User: The target is an anti-sigma regulatory factor from Mycobacteriaceae: MVSYLDDSARFSRMRVAADALSATQIRVEFGSWLQRHFTLSAERFSDLLLAVNEALANAAEFAYTGTPQGGTMDVNAAYDFDSDTLAVTVNDHGRWRVPEPPPVGTSPYSIRGRGIPLMRALADDATIDATPHGTHVTLTWTHLMQSSRSTA

The starting design is a 70-residue minibinder: NPNLSPSERREERKRRVFEKYRKAAKKTIDYLIKQIEEKGDEMTPEELKRAKDELDNLQLRYSILSRLLA

Here is the predicted structure of the unmutated complex.
């Protein structure tokens, strides 16, 4: 059963199919939610959108490798007004596995399974807690509505 | 550049990560375009849609990374 929640502090999509179509739909809806409820620089918006896209792609592509019917993922964003902090979680109930053979270094599939360093570069914090029964990605941005290009 | 501050060095490392991923995305995009052009007639409608959806997502990645690197 898919559940749905949007308000000025929350974005939630629960038990959504972990596949490319659903990942795209959630990314578009997340982007719209950001634009509706927050004033973000173009750079901050791009950071958020790309990082969340990578987390969704990992769940969709790798969480249910070898499970023909696939599985589900849960996506939640929570904004804390007091700390100006957004936390986005992407949870699955599978186990990330990259399909074999892995040694095709110049393969068209070379980008698959490479989203972790990108997420860590895009978010202020990225936590990945992988277990045999699910992977939990948490991406955090502090000072969400402030410019991040400040230098002393 | 040896005169970079700690924050500037962190930004340089991020740009290197972005450049690496943009290059990988471009290679995959070029491959998928060629596959669809050469073998699209051999794909089911469902397979073709999945390939085009993957291509769209890679093009999004490429576009965002290009803006961040500009």
């Amino acid at each position: 059963m898919v559940s749905y929640l949007d308000d000025s502090a929350r974005f939630s999509r629960m038990r959504v199919a972990a596949d490319a179509l659903s990942a795209t739909q959630i990314r578009v809806e997340f982007g719209s939610w950001l634009q509706r409820h927050f004033t973000l620089s173009a750079e901050r918006f791009s950071d958020l959108l790309l990082a969340v896209n990578e987390a969704l792609a990992n769940a969709a592509e790798f969480a249910y490798t070898g499970t023909p019917q696939g599985g589900t993922m849960d996506v939640n964003a929570a904004y804390d007004f007091d700390s100006d902090t957004l936390a986005v979680t992407v949870n699955d109930h599978g186990r990330w596995r990259v399909p074999e053979p892995p040694p095709v270094g110049t393969s068209p599939y070379s980008i698959r399974g490479r989203g972790i360093p990108l997420m860590r570069a895009l978010a202020d914090d990225a936590t990945i807690d992988a277990t045999p029964h699910g992977t939990h990605v948490t991406l955090t941005w502090t000072h969400l509505m402030q410019s991040s290009r400040s230098t002393a | 550049n040896p005169n970079l501050s700690p924050s500037e060095r962190r930004e340089e490392r991020k740009r290197r990560v972005f450049e690496k991923y943009r290059k990988a995305a471009k290679k995959t995009i070029d491959y998928l375009i060629k596959q669809i052009e050469e073998k699209g007639d051999e794909m089911t409608p469902e397979e073709l849609k999945r390939a085009k959806d993957e291509l769209d997502n890679l093009q999004l990645r490429y576009s965002i990374l290009s803006r961040l690197l500009a």

Where does it sit on the target?

Advisor: All structures and outcomes here are computed, not measured. The binder's first helix lies against target P117, L118, A121 and L122 and the loop carrying P108 and I111. Its second helix meets target R27 and the helical surface formed by S46, L50, N53 and E54.

User: Does the binder's E54→D substitution tend to improve or spoil binding?

Advisor: It is predicted to spoil it. The binder's E54, in the second helix, only grazes target R112, and the shorter aspartate finds no lasting partner. Binder R61 also stops packing against the target's own E54. These small changes don't clearly explain the decline.

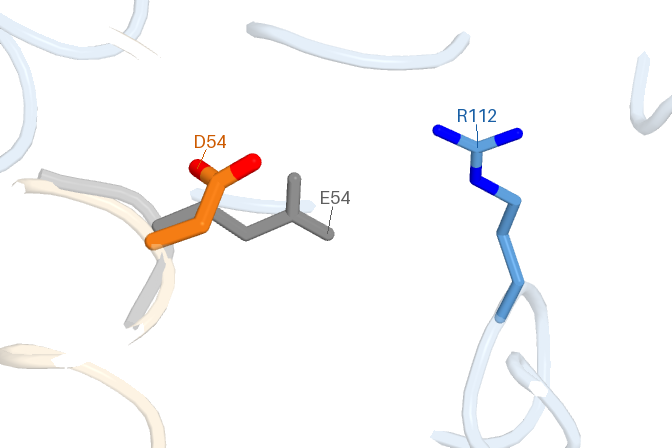
E54→D near target R112, with the old side chain gray, the new one orange and target residues blue. Throughout, dashed lines are the polar contacts of just the one model drawn; the description keeps to bonds found in a majority of the models.

User: Does L65→R do anything to binding at all?

Advisor: Yes, it greatly weakens predicted binding. L65, late in the second helix, rests on target L50, and the mutant has no reliable placement. A charged side chain probably suits this hydrophobic spot poorly.

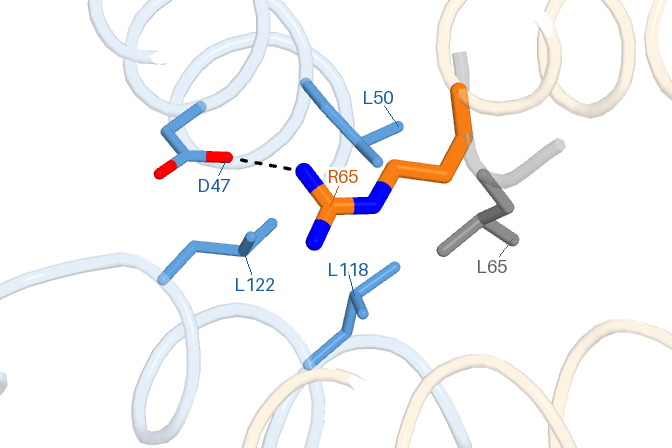
L65→R beside target D47, L50, L118 and L122.

User: Does R61→H cost us anything?

Advisor: Yes, the predicted loss is large. R61, in the second helix, packs against target L50 and E54 and forms a salt bridge with the latter. The mutant's pose is uncertain, but histidine, shorter and mostly uncharged, is unlikely to replace that bridge.

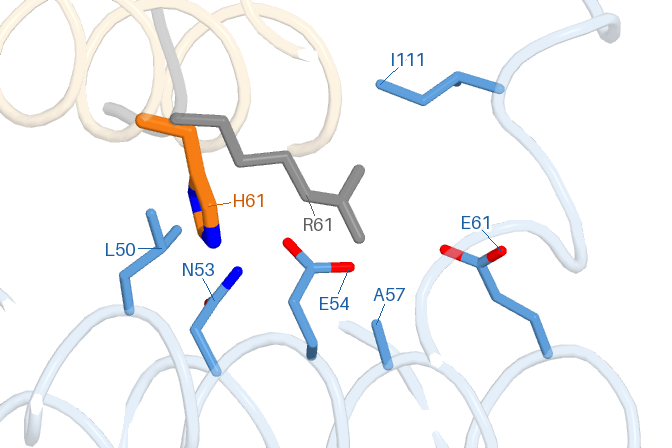
R61→H overlaid on the earlier design's pose, with target L50, N53, E54 and A57.

User: Should I expect K20→M to boost binding?

Advisor: No, expect no change. Neither side chain holds a steady contact with the target from this first-helix position. The starting sequence remains the working design.

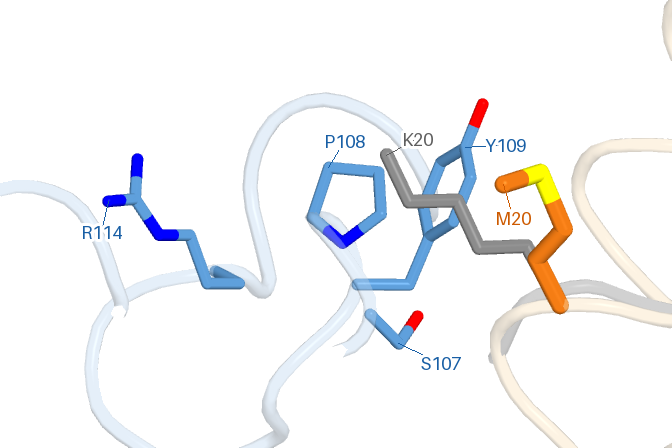
K20→M with target S107, P108, Y109 and R114.

User: Does L60→F tend to help or hurt?

Advisor: It is predicted to help greatly, and this mutant becomes the working design. From the second helix, leucine reaches only target R27, whereas phenylalanine also lies against L49, L50 and N53. The broad ring probably covers a surface that leucine leaves exposed.

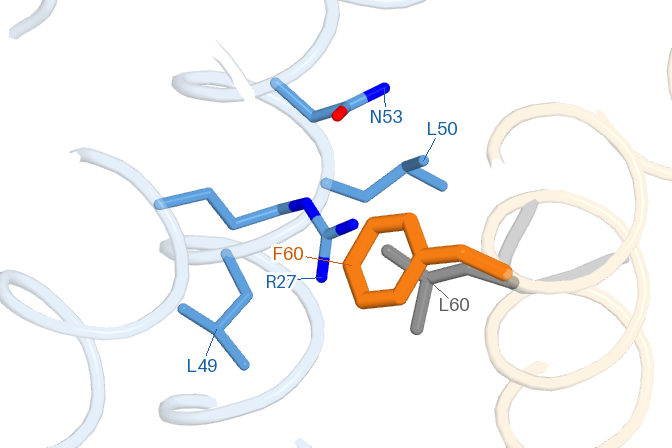
L60→F among target R27, L49, L50 and N53.

User: Does R50→K have any effect?

Advisor: Yes, modelled binding weakens. R50, in the second helix, hydrogen-bonds to the backbone of target V104, while lysine makes no stable contact. Both are positive, so arginine's reach and bonding geometry may be what matters in this setting. Binder T28 also replaces L32 against target S107.

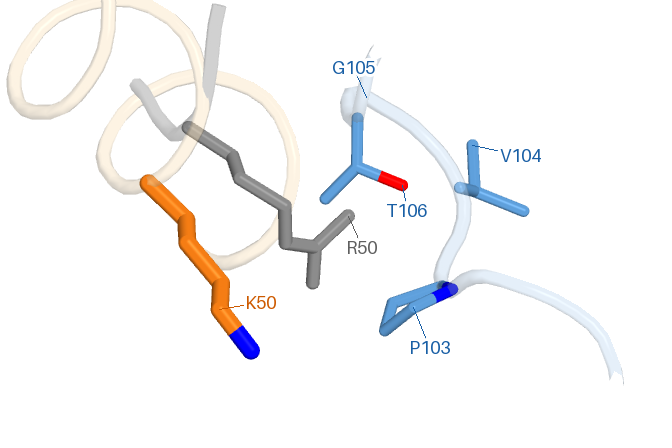
R50→K beside target P103, V104, G105 and T106.

User: Is there a cost to R61→D?

Advisor: Yes, predicted binding falls sharply. Aspartate still touches target L50, and gains a hydrogen bond to N53 and a salt bridge with R112. However, it puts a negative charge beside target E54, arginine's former partner. Turning that attraction into repulsion probably outweighs the new contacts.

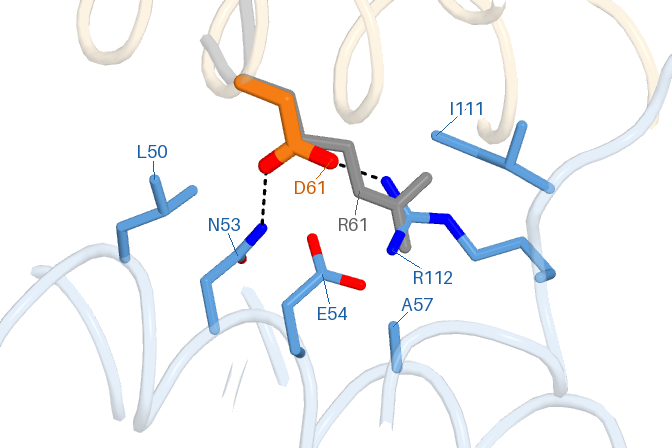
R61→D with target L50, N53, E54 and R112.

User: Is E11→L likely to boost binding?

Advisor: No, the prediction stays about level. Leucine removes a salt bridge from the first helix to target R149, so that pairing near the end of the target's chain appears to contribute little. The working design keeps E11.

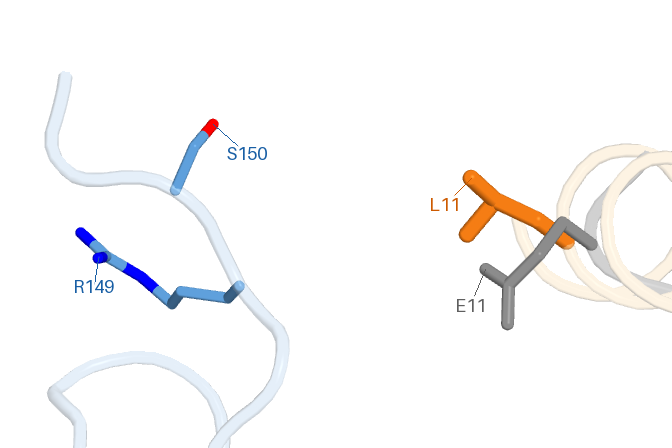
E11→L near target R149 and S150.

User: Does A51→S improve binding or spoil it?

Advisor: It seems to do neither in the predictions, so A51 stays. This second-helix alanine makes a backbone-to-backbone hydrogen bond with target G105. Serine also bonds to that backbone and nestles against the glycine, suggesting that either small residue fits.

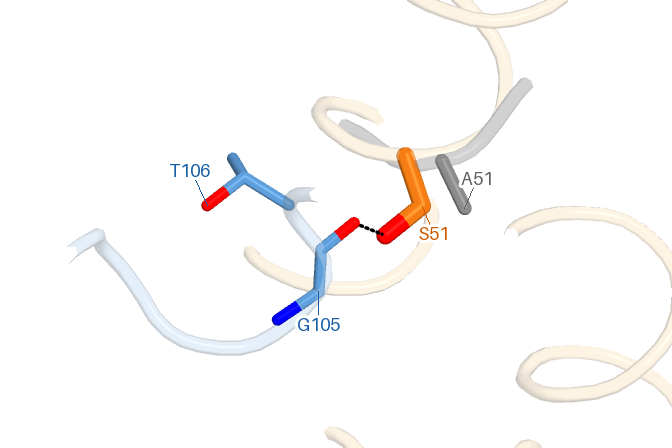
A51→S beside target G105 and T106.

User: Does A25→N + E47→L + R50→T do anything to binding?

Advisor: Not really, it is computed to be neutral and isn't kept. Position 25, in the first helix, brushes target I111 either way. In the second, L47 extends glutamate's contact with target V104 to P103, while T50 loses the bond to V104's backbone. The pose shifts, and binder K14 gains salt bridges with target E43 and D47. R50 is thus replaceable in this combination, perhaps because the gains offset its loss.

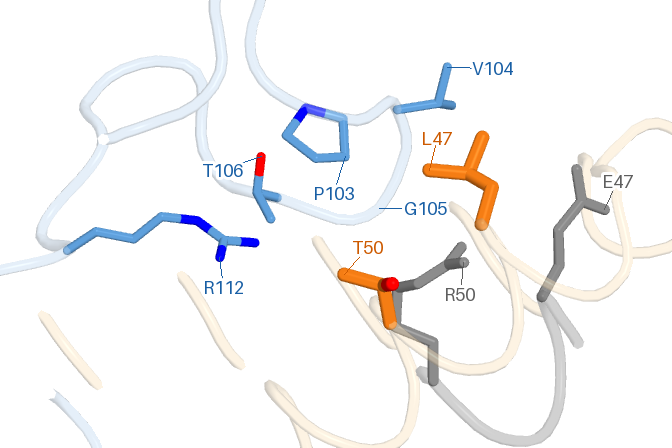
E47→L + R50→T with target P103, V104, G105, T106 and R112.

User: Does F60→V cost us any binding?

Advisor: Yes, a great deal is predicted to be lost. Valine retains target R27 but no longer reaches L49, L50 or N53. Together with the leucine result, this suggests that the position needs size as well as hydrophobicity.

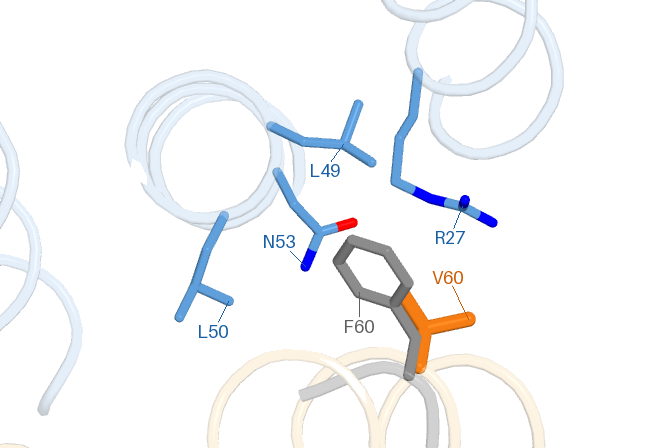
F60→V among target R27, L49, L50 and N53.

User: Should I expect a boost from K14→M + E54→Y + R61→H?

Advisor: No, expect a steep decline. In the working design, K14 lies against target A121, binder E54 meets target T106 and bonds to S107's backbone, and R61 bridges to target E54. The mutant cannot be placed with confidence. R61→H is damaging alone and may suffice to explain this, leaving the other substitutions' effects unknown.

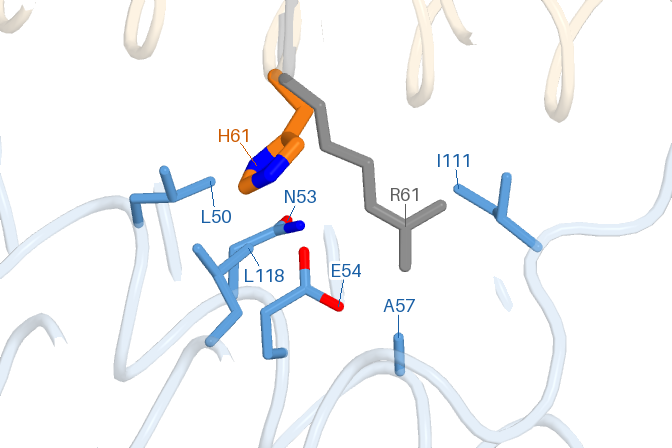
R61→H overlaid on the earlier design's pose, with target L50, N53, E54 and L118.

User: Does A24→N + R50→D + L65→R tend to improve or spoil binding?

Advisor: It is predicted to spoil it badly. Beforehand, first-helix A24 skims target I111, R50 bonds to target V104 and L65 rests on target L50. Afterward, no dependable pose emerges. L65→R is a likely contributor given its effect alone, though the others may add to the damage.

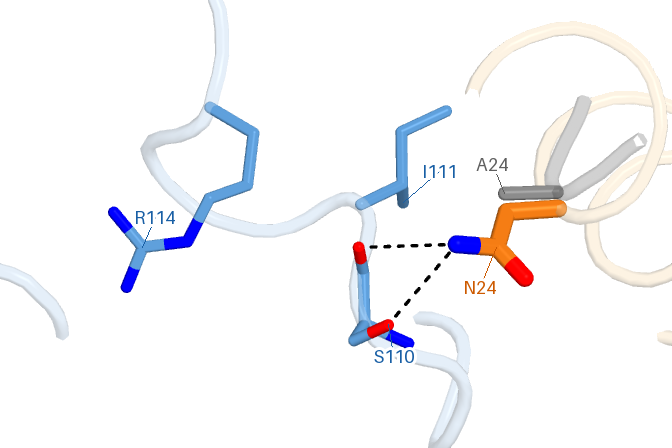
A24→N near target S110, I111 and R114.

User: Does R10→K make any difference?

Advisor: Not really, predicted binding is about the same, and the working design is unchanged. Neither residue, early in the first helix, engages the target consistently, and the charge is preserved.

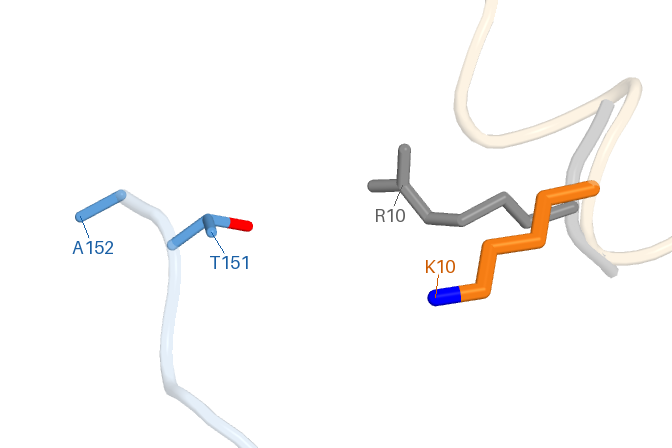
R10→K with target T151 and A152.

User: Do we lose anything with F18→L?

Advisor: No, modelled binding improves, and this becomes the working design. Phenylalanine in the first helix presses against target L118 and L122, which leucine only brushes. Meanwhile, binder K14 gains salt bridges with target E43 and D47, and binder V17 meets target A121, although F60 loses target L50. The smaller side chain may let the helix settle more favorably, since its own contacts don't explain the gain.

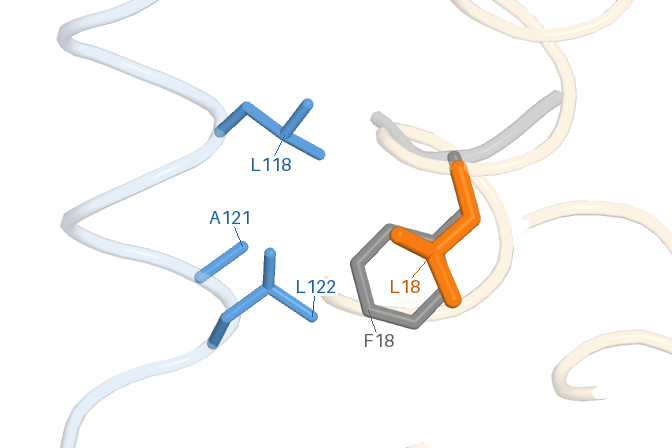
F18→L beside target L118, A121 and L122.

User: Should Y21→F boost binding?

Advisor: No, expect little change. Tyrosine in the first helix contacts target I111 and R114 and hydrogen-bonds to R114's backbone. Phenylalanine, lacking the hydroxyl, lies against target P117 and L118 instead. The trade appears even, and Y21 stays.

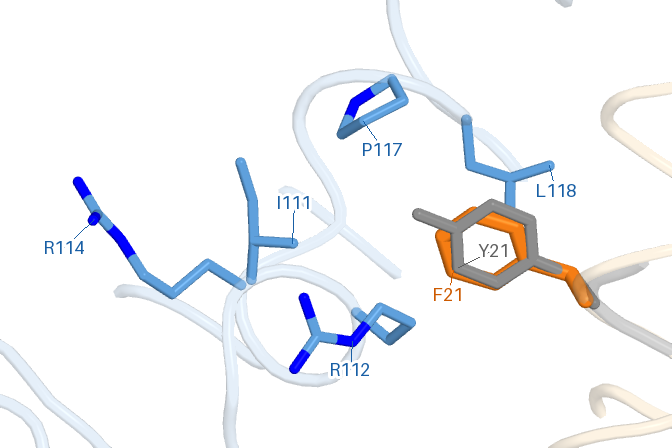
Y21→F among target I111, R114, P117 and L118.

User: Does I64→M tend to help or harm binding?

Advisor: Neither, according to the prediction, so I64 stays. Both side chains pack from the second helix against target S46 and L50. Binder F60 regains target L50 and binder K27 loses target Y109, with no evident net benefit.

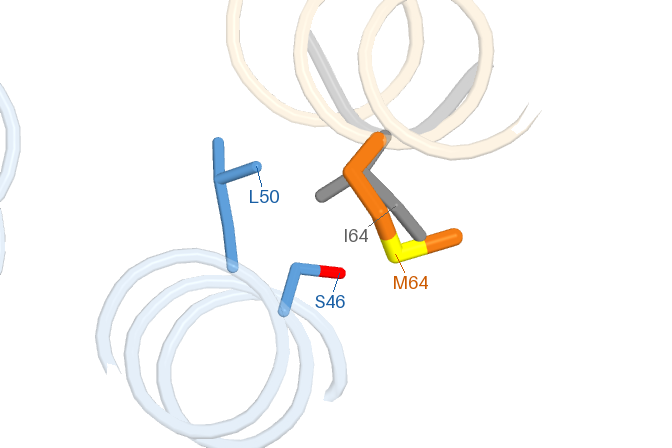
I64→M beside target S46 and L50.

User: Does R10→K + E11→R + T28→D do anything to binding?

Advisor: Yes, it strengthens predicted binding, and these first-helix substitutions all enter the working design. K10 grazes target D124, where R10 has no steady partner. R11 holds no contact but removes a negative charge near target E43. T28 only skims target S107, Y109 and I111, whereas D28 packs against S107, Y109 and S110 and hydrogen-bonds to S107 and the backbone of S110. Binder L18, Y21 and L32 also gain packing against target L122, P117 and T106, respectively.

The loop bonds and the relief of repulsion are both plausible causes. Only R10→K appears alone, with a neutral result in an earlier design, so no single substitution can take the credit.

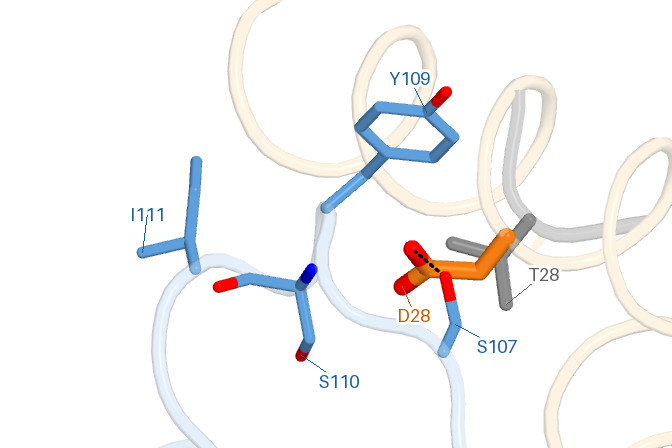
T28→D with target S107, Y109, S110 and I111.

User: Which design comes out best overall?

Advisor: The one carrying R10→K + E11→R + F18→L + T28→D + L60→F: NPNLSPSERKRERKRRVLEKYRKAAKKDIDYLIKQIEEKGDEMTPEELKRAKDELDNLQFRYSILSRLLA

It is predicted to bind far better than the starting design, and its interface is modelled with confidence.

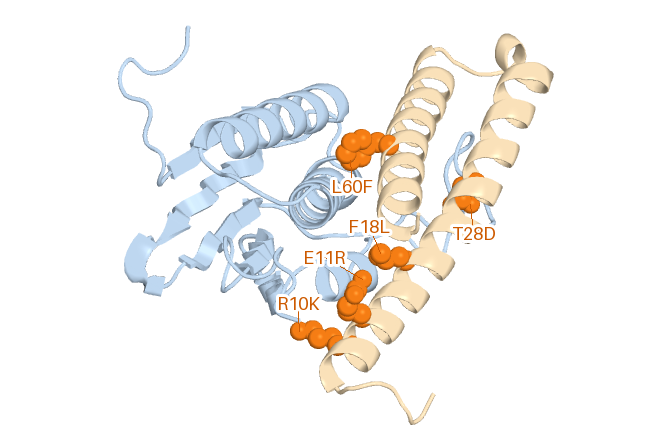
The whole final complex, with the target pale blue, the binder pale orange and side chains that differ from the start as orange spheres.

User: What does this target want from a binder?

Advisor: On the binder's second helix, the predictions favor a large aromatic residue at 60 against target R27, L49, L50 and N53, arginine at 61 to pair with target E54, and leucine at 65 against target L50. Position 64 accepts isoleucine or methionine, and 51 accepts alanine or serine. At 50, arginine is preferred to lysine beside the target's V104 loop, though threonine is tolerated in one combination.

On the first helix, they favor leucine over phenylalanine at 18 and accept either tyrosine or phenylalanine at 21. They also favor aspartate at 28, bonding to the target's S107–S110 loop, at least when accompanied by K10 and R11. The single substitutions at 10, 11 and 20 make little difference.

The predictions argue most strongly against a smaller aliphatic side chain at 60, histidine or a negative charge at 61, and arginine at 65.